Target, a DUF1654 domain-containing protein: MAASNSVTAKTIGTYELMGLRIQKIVNSHAAQKTRCAIVSKGVNELDEDWSQLLSDLEETDGVKVALTETGAAKITWQSPD

Starting nanobody binder, numbered sequentially along its chain: EVQLVESGGGLVQPGGSLRLSCAASGFTSGKAAMSWVRQAPGKGLEWIGRIYSSGYTGYNPSLKSLVTISRDNSKNTLYLQMNSLRAEDTATYYCARLQLSDGGLGTIWGQGTTVTVSS

Here is the predicted structure of the unmutated complex.
Amino acid sequence: MAASNSVTAKTIGTYELMGLRIQKIVNSHAAQKTRCAIVSKGVNELDEDWSQLLSDLEETDGVKVALTETGAAKITWQSPD
Amino acid sequence: EVQLVESGGGLVQPGGSLRLSCAASGFTSGKAAMSWVRQAPGKGLEWIGRIYSSGYTGYNPSLKSLVTISRDNSKNTLYLQMNSLRAEDTATYYCARLQLSDGGLGTIWGQGTTVTVSS
Repeated sequence: MAASNSVTAKTIGTYELMGLRIQKIVNSHAAQKTRCAIVSKGVNELDEDWSQLLSDLEETDGVKVALTETGAAKITWQSPD
Repeated sequence: EVQLVESGGGLVQPGGSLRLSCAASGFTSGKAAMSWVRQAPGKGLEWIGRIYSSGYTGYNPSLKSLVTISRDNSKNTLYLQMNSLRAEDTATYYCARLQLSDGGLGTIWGQGTTVTVSS
């Protein structure tokens, strides 16, 4: 067990890191209660990652993504039945 | 049903090459970002890289010279080409995708395919 390598914690990809951030918001108690979350792209996040994330979410049946005038995304999802 | 099934692992000698496959079903993998990760015995997960729906790729800098991710959309299959393999590349390799379901947003994984690099 040579080193707890904090540098390797920085090797997660930018898309994956954004995904973890959005996951925490979507999975929050508040968002799960309403089945709705409003999320924004962070200033240090890439536009291509943001666009890919929104596309991935829309690929899922029952999920809707709507952009607001400020560029935030309103994500809503329904029970599958 | 969404499934990811990795294959192509096995025993390989140091310096060798291996191509892993990830067969996706239940969704169109070409429309999603897909990732490869690995877990060496007794270690945590290590991100290898991702391919976007556009075909653009990003890699873990420490592995970038050794790996290539590609995709065959006609087969709904993701690939990981690995070269110049070393003993420390011994691990179970997984493909992964971020998915929102009734239970929340999470990552789905396959069962993994094991690569052993040993002389």

None of these binders has been made or tested, so all structures and binding effects are computed predictions.

## Round 1

Problem: The starting design is the first baseline. What happens when its CDR3 loop receives R97L and G104S together?

Solution: The pair is predicted to be tolerated, and the baseline stays. R97 only grazes target D56, E59 and T60, and leucine makes no lasting contact. Serine at 104 brushes target N27, much as glycine does. The binder's G103 backbone gains a hydrogen bond to target Q32, with no overall benefit.

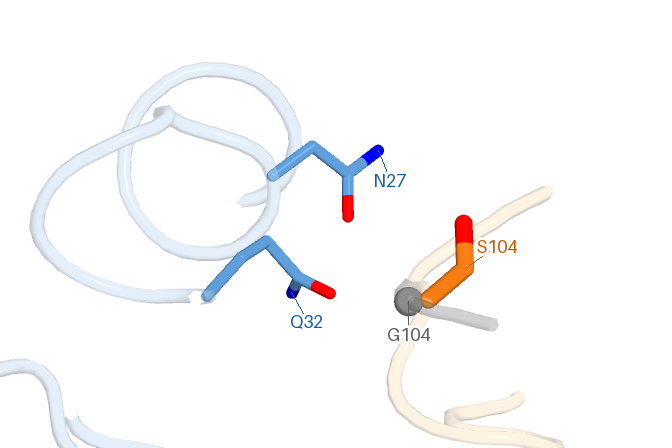
G104S is shown beside target N27 and Q32, with the old residue in gray, the new side chain in orange and target residues in blue. Throughout, dashed lines are the polar contacts of just the one model drawn; only those that persist from model to model count as bonds in the text.

## Round 2

Problem: G106E places a negative charge in CDR3. How does the design fare?

Solution: The modelled interaction is about as strong as before, so the mutation is not kept. Glycine skims target Q23, and glutamate only skims Q23 and N27. New packing elsewhere, of binder Y52 on target D49 and binder L98 on target Y15, brings no net gain.

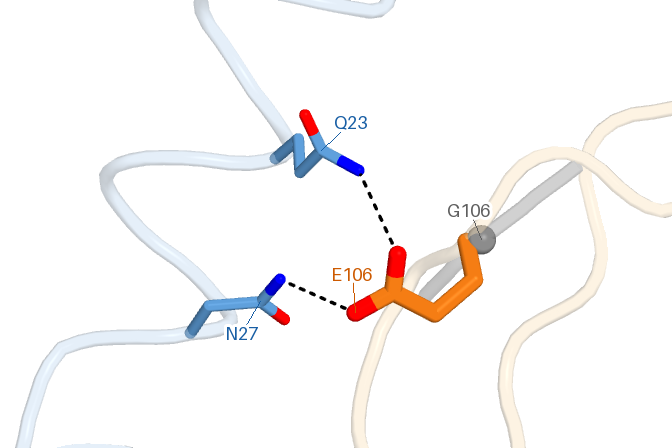
G106E is shown with target Q23 and N27.

## Round 3

Problem: What follows from combining Y52F in CDR2 with L105N in CDR3?

Solution: The combination is predicted to be severely damaging and is dropped. In the baseline, Y52 lies against target Y15, E48 and Q52 and hydrogen-bonds to D49, while L105 nestles against target I22, Q23 and V26. Phenylalanine lacks tyrosine's hydroxyl, and asparagine makes a hydrophobic position polar. Either could matter, but the variant cannot be placed reliably on the target, and this round does not separate them.

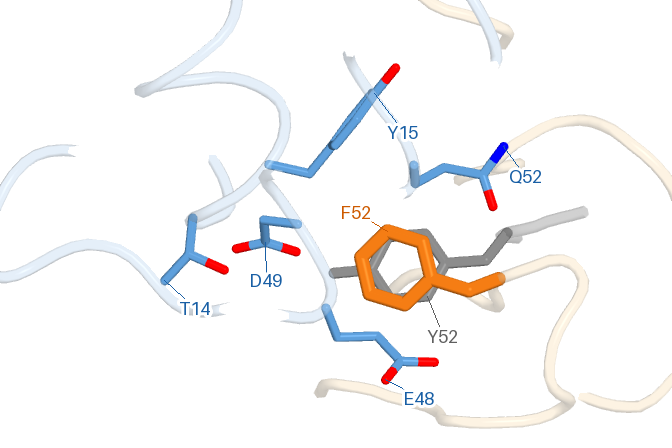
Y52F is shown among target T14, Y15, E48, D49 and Q52.

## Round 4

Problem: What does G103D, an aspartate in place of a CDR3 glycine, do?

Solution: It is predicted to be tolerated, leaving the baseline unchanged. Both residues make only glancing contact with target Q32, so the added carboxylate appears to find no partner.

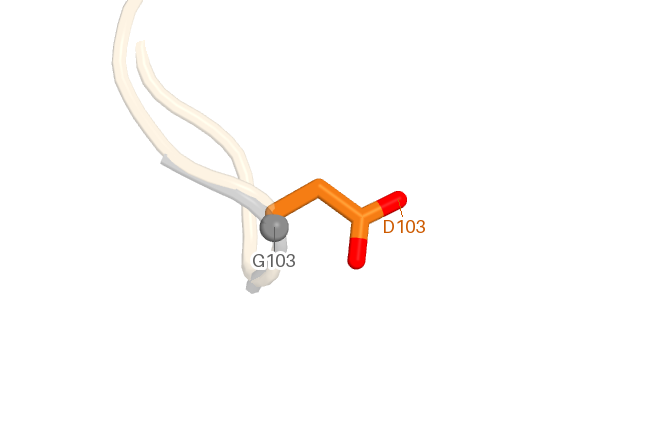
The binder's G103D mutation is shown close up.

## Round 5

Problem: S53D exchanges a CDR2 hydroxyl for a carboxylate. What is the effect?

Solution: The modelled interaction holds steady, and serine stays. S53 hydrogen-bonds to target Q52 through both backbone and side chain. Aspartate keeps the backbone bond and rests against Q52, while binder Y52 gains packing with target D49. The side-chain bond therefore seems replaceable.

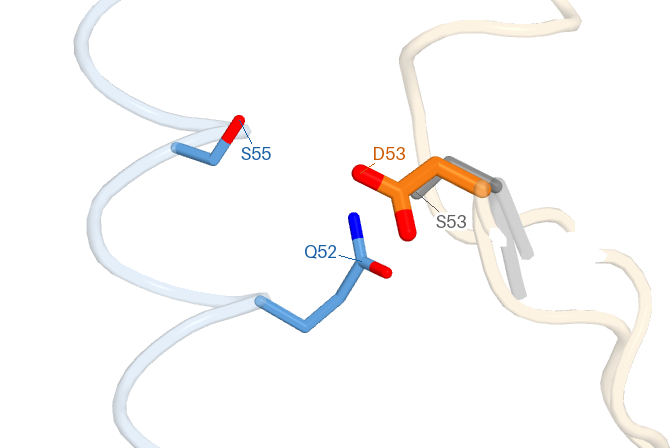
S53D is shown with target Q52 and S55.

## Round 6

Problem: How does a positive charge at the same position, S53R, compare with the baseline?

Solution: This too is predicted to be tolerated, and it is not carried forward. Arginine moves the side-chain hydrogen bond from target Q52 to S55. The backbone bond to Q52 survives with serine, aspartate and arginine, which may explain why this position accepts either charge.

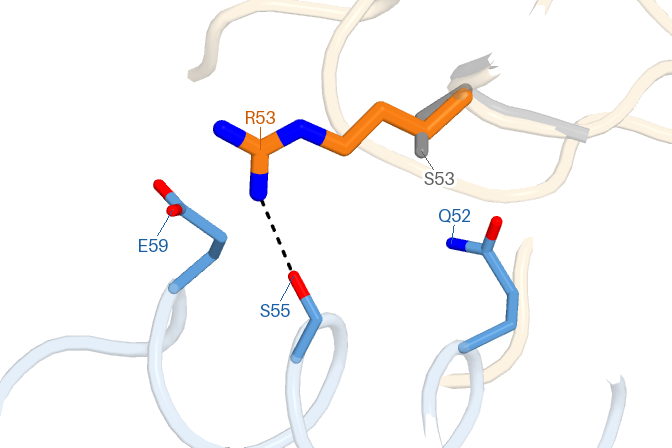
S53R is shown with target Q52, S55 and E59.

## Round 7

Problem: What happens with L105Q alone?

Solution: The modelled interaction gets much weaker, so leucine stays. L105 sits against I22, Q23 and V26 on a target helix, and its backbone hydrogen-bonds to Q23 and N27. The variant has no dependable bound arrangement to inspect, but a polar amide probably suits this largely hydrophobic patch poorly. The same reasoning could apply to asparagine in round 3.

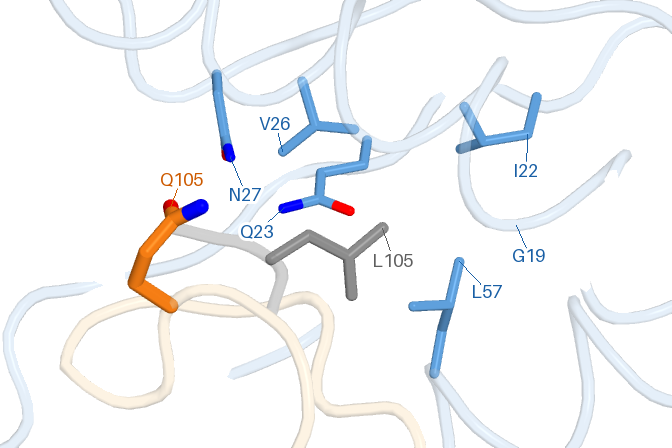
L105Q is overlaid on the baseline's pose, near target G19, I22, Q23, V26, N27 and L57.

## Round 8

Problem: T28L in CDR1 comes together with L105G. How does the pair perform?

Solution: It is predicted to be damaging and is set aside. Glycine retains the backbone bond to target N27 but loses the one to Q23, along with leucine's packing. Binder L100 also shifts from target V63 and W77 to Q23, while binder D102 picks up W77. T28L gives up only a faint touch on target E59, so the missing side chain at 105 is the likelier cause, though it is not isolated here.

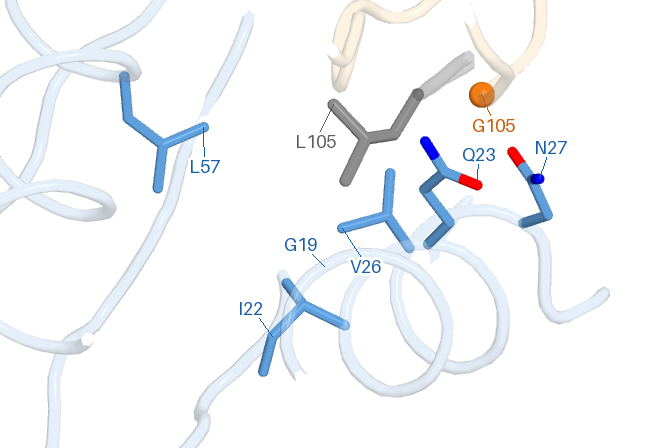
L105G is shown with target G19, I22, Q23, V26, N27 and L57.

## Round 9

Problem: D102E lengthens an acidic CDR3 side chain. What results?

Solution: The mutation is predicted to be tolerated, and the baseline stands. Aspartate forms a salt bridge with target R35 and a hydrogen bond to S79. Glutamate loses the bridge but keeps the bond and leans against S79, suggesting that the bridge contributes little or is compensated.

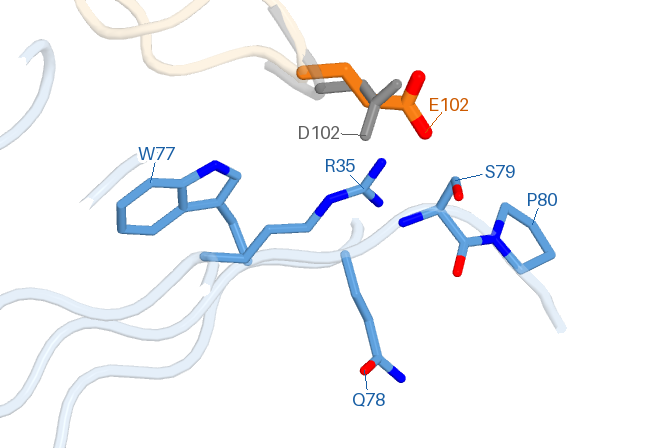
D102E is shown with target R35, W77, Q78, S79 and P80.

## Round 10

Problem: G104R puts a long, basic side chain in CDR3. How does the design respond?

Solution: The modelled interaction gets stronger, and this variant becomes the baseline. Glycine only brushes target N27 and Q32, whereas arginine packs against Q32. Elsewhere, binder L98 meets target L53 and binder G103 gains a backbone bond to Q32, while binder L105 loses its bond to target Q23. The G103 bond also appears with serine in round 1, without benefit, so arginine's reach is the more plausible explanation.

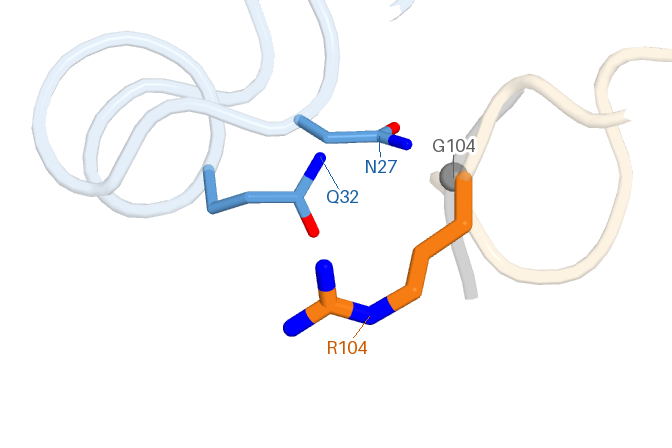
G104R is shown with target N27 and Q32.

## Round 11

Problem: What comes of pairing Y56S in CDR2 with L100I in CDR3?

Solution: Together they are predicted to be tolerated, and neither is kept. Tyrosine and serine at 56 both scarcely reach target E48. Isoleucine at 100 holds on to target V63 and trades W77 for L57, while binder L98 loses target L53. This looks like an exchange of comparable hydrophobic contacts.

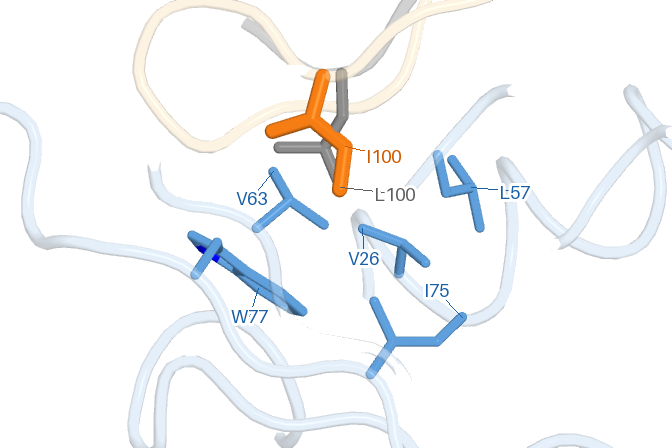
L100I is shown among target V26, L57, V63, I75 and W77.

## Round 12

Problem: R104K swaps one basic residue for another. What changes?

Solution: The strength of the modelled interaction hardly moves, and arginine remains. Lysine preserves the packing against target Q32 and adds N27, consistent with either long, basic side chain serving here.

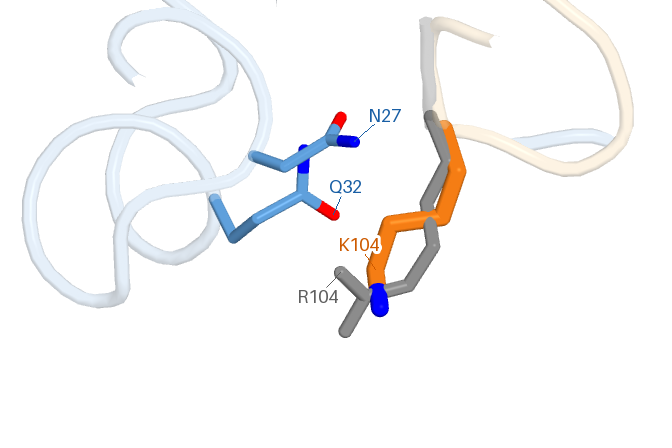
R104K is shown with target N27 and Q32.

## Round 13

Problem: How does L100M, from a branched side chain to an unbranched one, turn out?

Solution: It is predicted to be advantageous and joins the baseline. Leucine contacts target V63 and W77, and methionine keeps these while also reaching V26 and T60. Its longer, flexible chain probably fits this mostly nonpolar site more fully than leucine or isoleucine can.

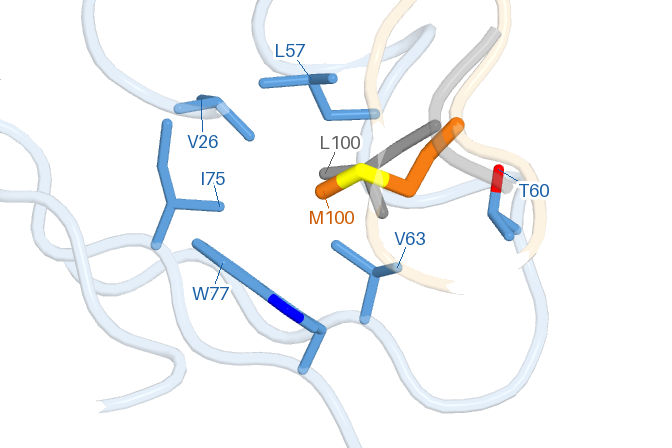
L100M is shown among target V26, L57, T60, V63, I75 and W77.

## Round 14

Problem: M100E introduces an acidic side chain of similar length. What is the outcome?

Solution: The modelled interaction gets far weaker, and methionine is retained. Glutamate still meets target T60 and V63 but loses V26 and W77. Binder L98 also leaves target L53, although binder S35 gains packing on target E16. Burying a charge among hydrophobic residues is the likely cost, since they cannot replace the water it sheds.

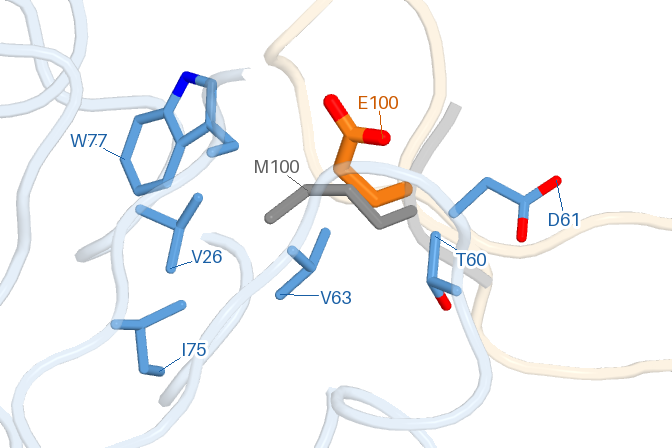
M100E is shown among target V26, T60, D61, V63, I75 and W77.

## Round 15

Problem: What happens when Q99R and G106V enter CDR3 together?

Solution: The pair is predicted to be advantageous, and both mutations are carried forward. Q99 has no stable target contact, but arginine forms a salt bridge with target E59 and a hydrogen bond to T60. Binder R97 now also bridges to E59, binder M100 reaches target L57, and binder L98 moves from target L53 to G19. Valine at 106, like glycine, only grazes target Q23. The contacts point toward charge pairing at E59, though neither mutation is tested alone.

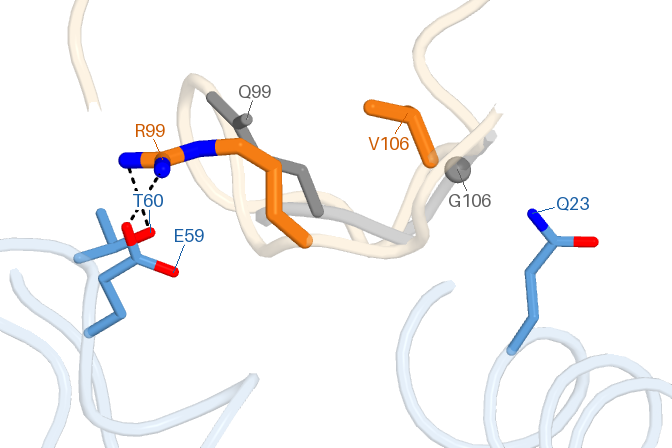
Q99R and G106V are shown with target Q23, E59 and T60.

## Round 16

Problem: How does the design fare with D102V and L105M?

Solution: The modelled interaction gets weaker, and the baseline is kept. D102 by now only skims target P80, against which valine packs. Methionine retains leucine's contacts and adds target G19 and L53, while binder R97 gains a hydrogen bond to the backbone of target D56. These contacts do not explain the decline, and neither mutation can be singled out.

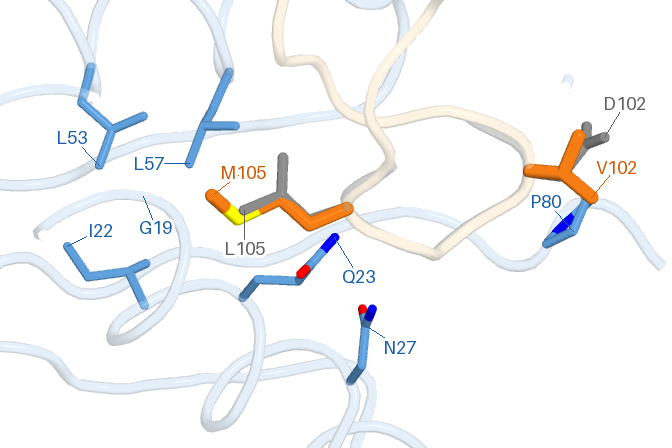
L105M and D102V are shown with target G19, I22, Q23, N27, L53, L57 and P80.

## What the predictions favor

The best design carries Q99R, L100M, G104R and G106V, and its modelled interaction is far stronger than that of the start.

Its sequence: EVQLVESGGGLVQPGGSLRLSCAASGFTSGKAAMSWVRQAPGKGLEWIGRIYSSGYTGYNPSLKSLVTISRDNSKNTLYLQMNSLRAEDTATYYCARLRMSDGRLVTIWGQGTTVTVSS

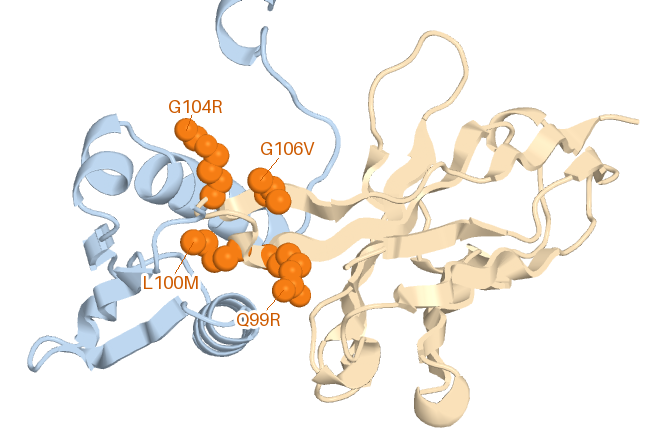
The whole final complex is shown with the target in pale blue, the binder in pale orange and side chains that differ from the start as orange spheres.

The predictions favor hydrophobic anchors in CDR3: methionine at 100 against target V26, L57, T60, V63 and W77, and leucine at 105 against target I22, Q23, V26 and L57, with backbone bonds to Q23 and N27. Around them, they favor arginine or lysine at 104 beside target Q32, and arginine at 99, introduced with V106, joining binder R97 at target E59.

Outside CDR3, binder S35, W47 and R50 surround target E16 with hydrogen bonds and a salt bridge, and binder Y52 engages target E48, D49 and Q52, though none is varied alone. Binder positions 53, 56, 102, 103 and 106 each accept some substitution. The changes to avoid are a negative charge at 100, a polar amide at 105 and probably glycine there too. L105M combined with D102V is also disfavored, despite its added contacts.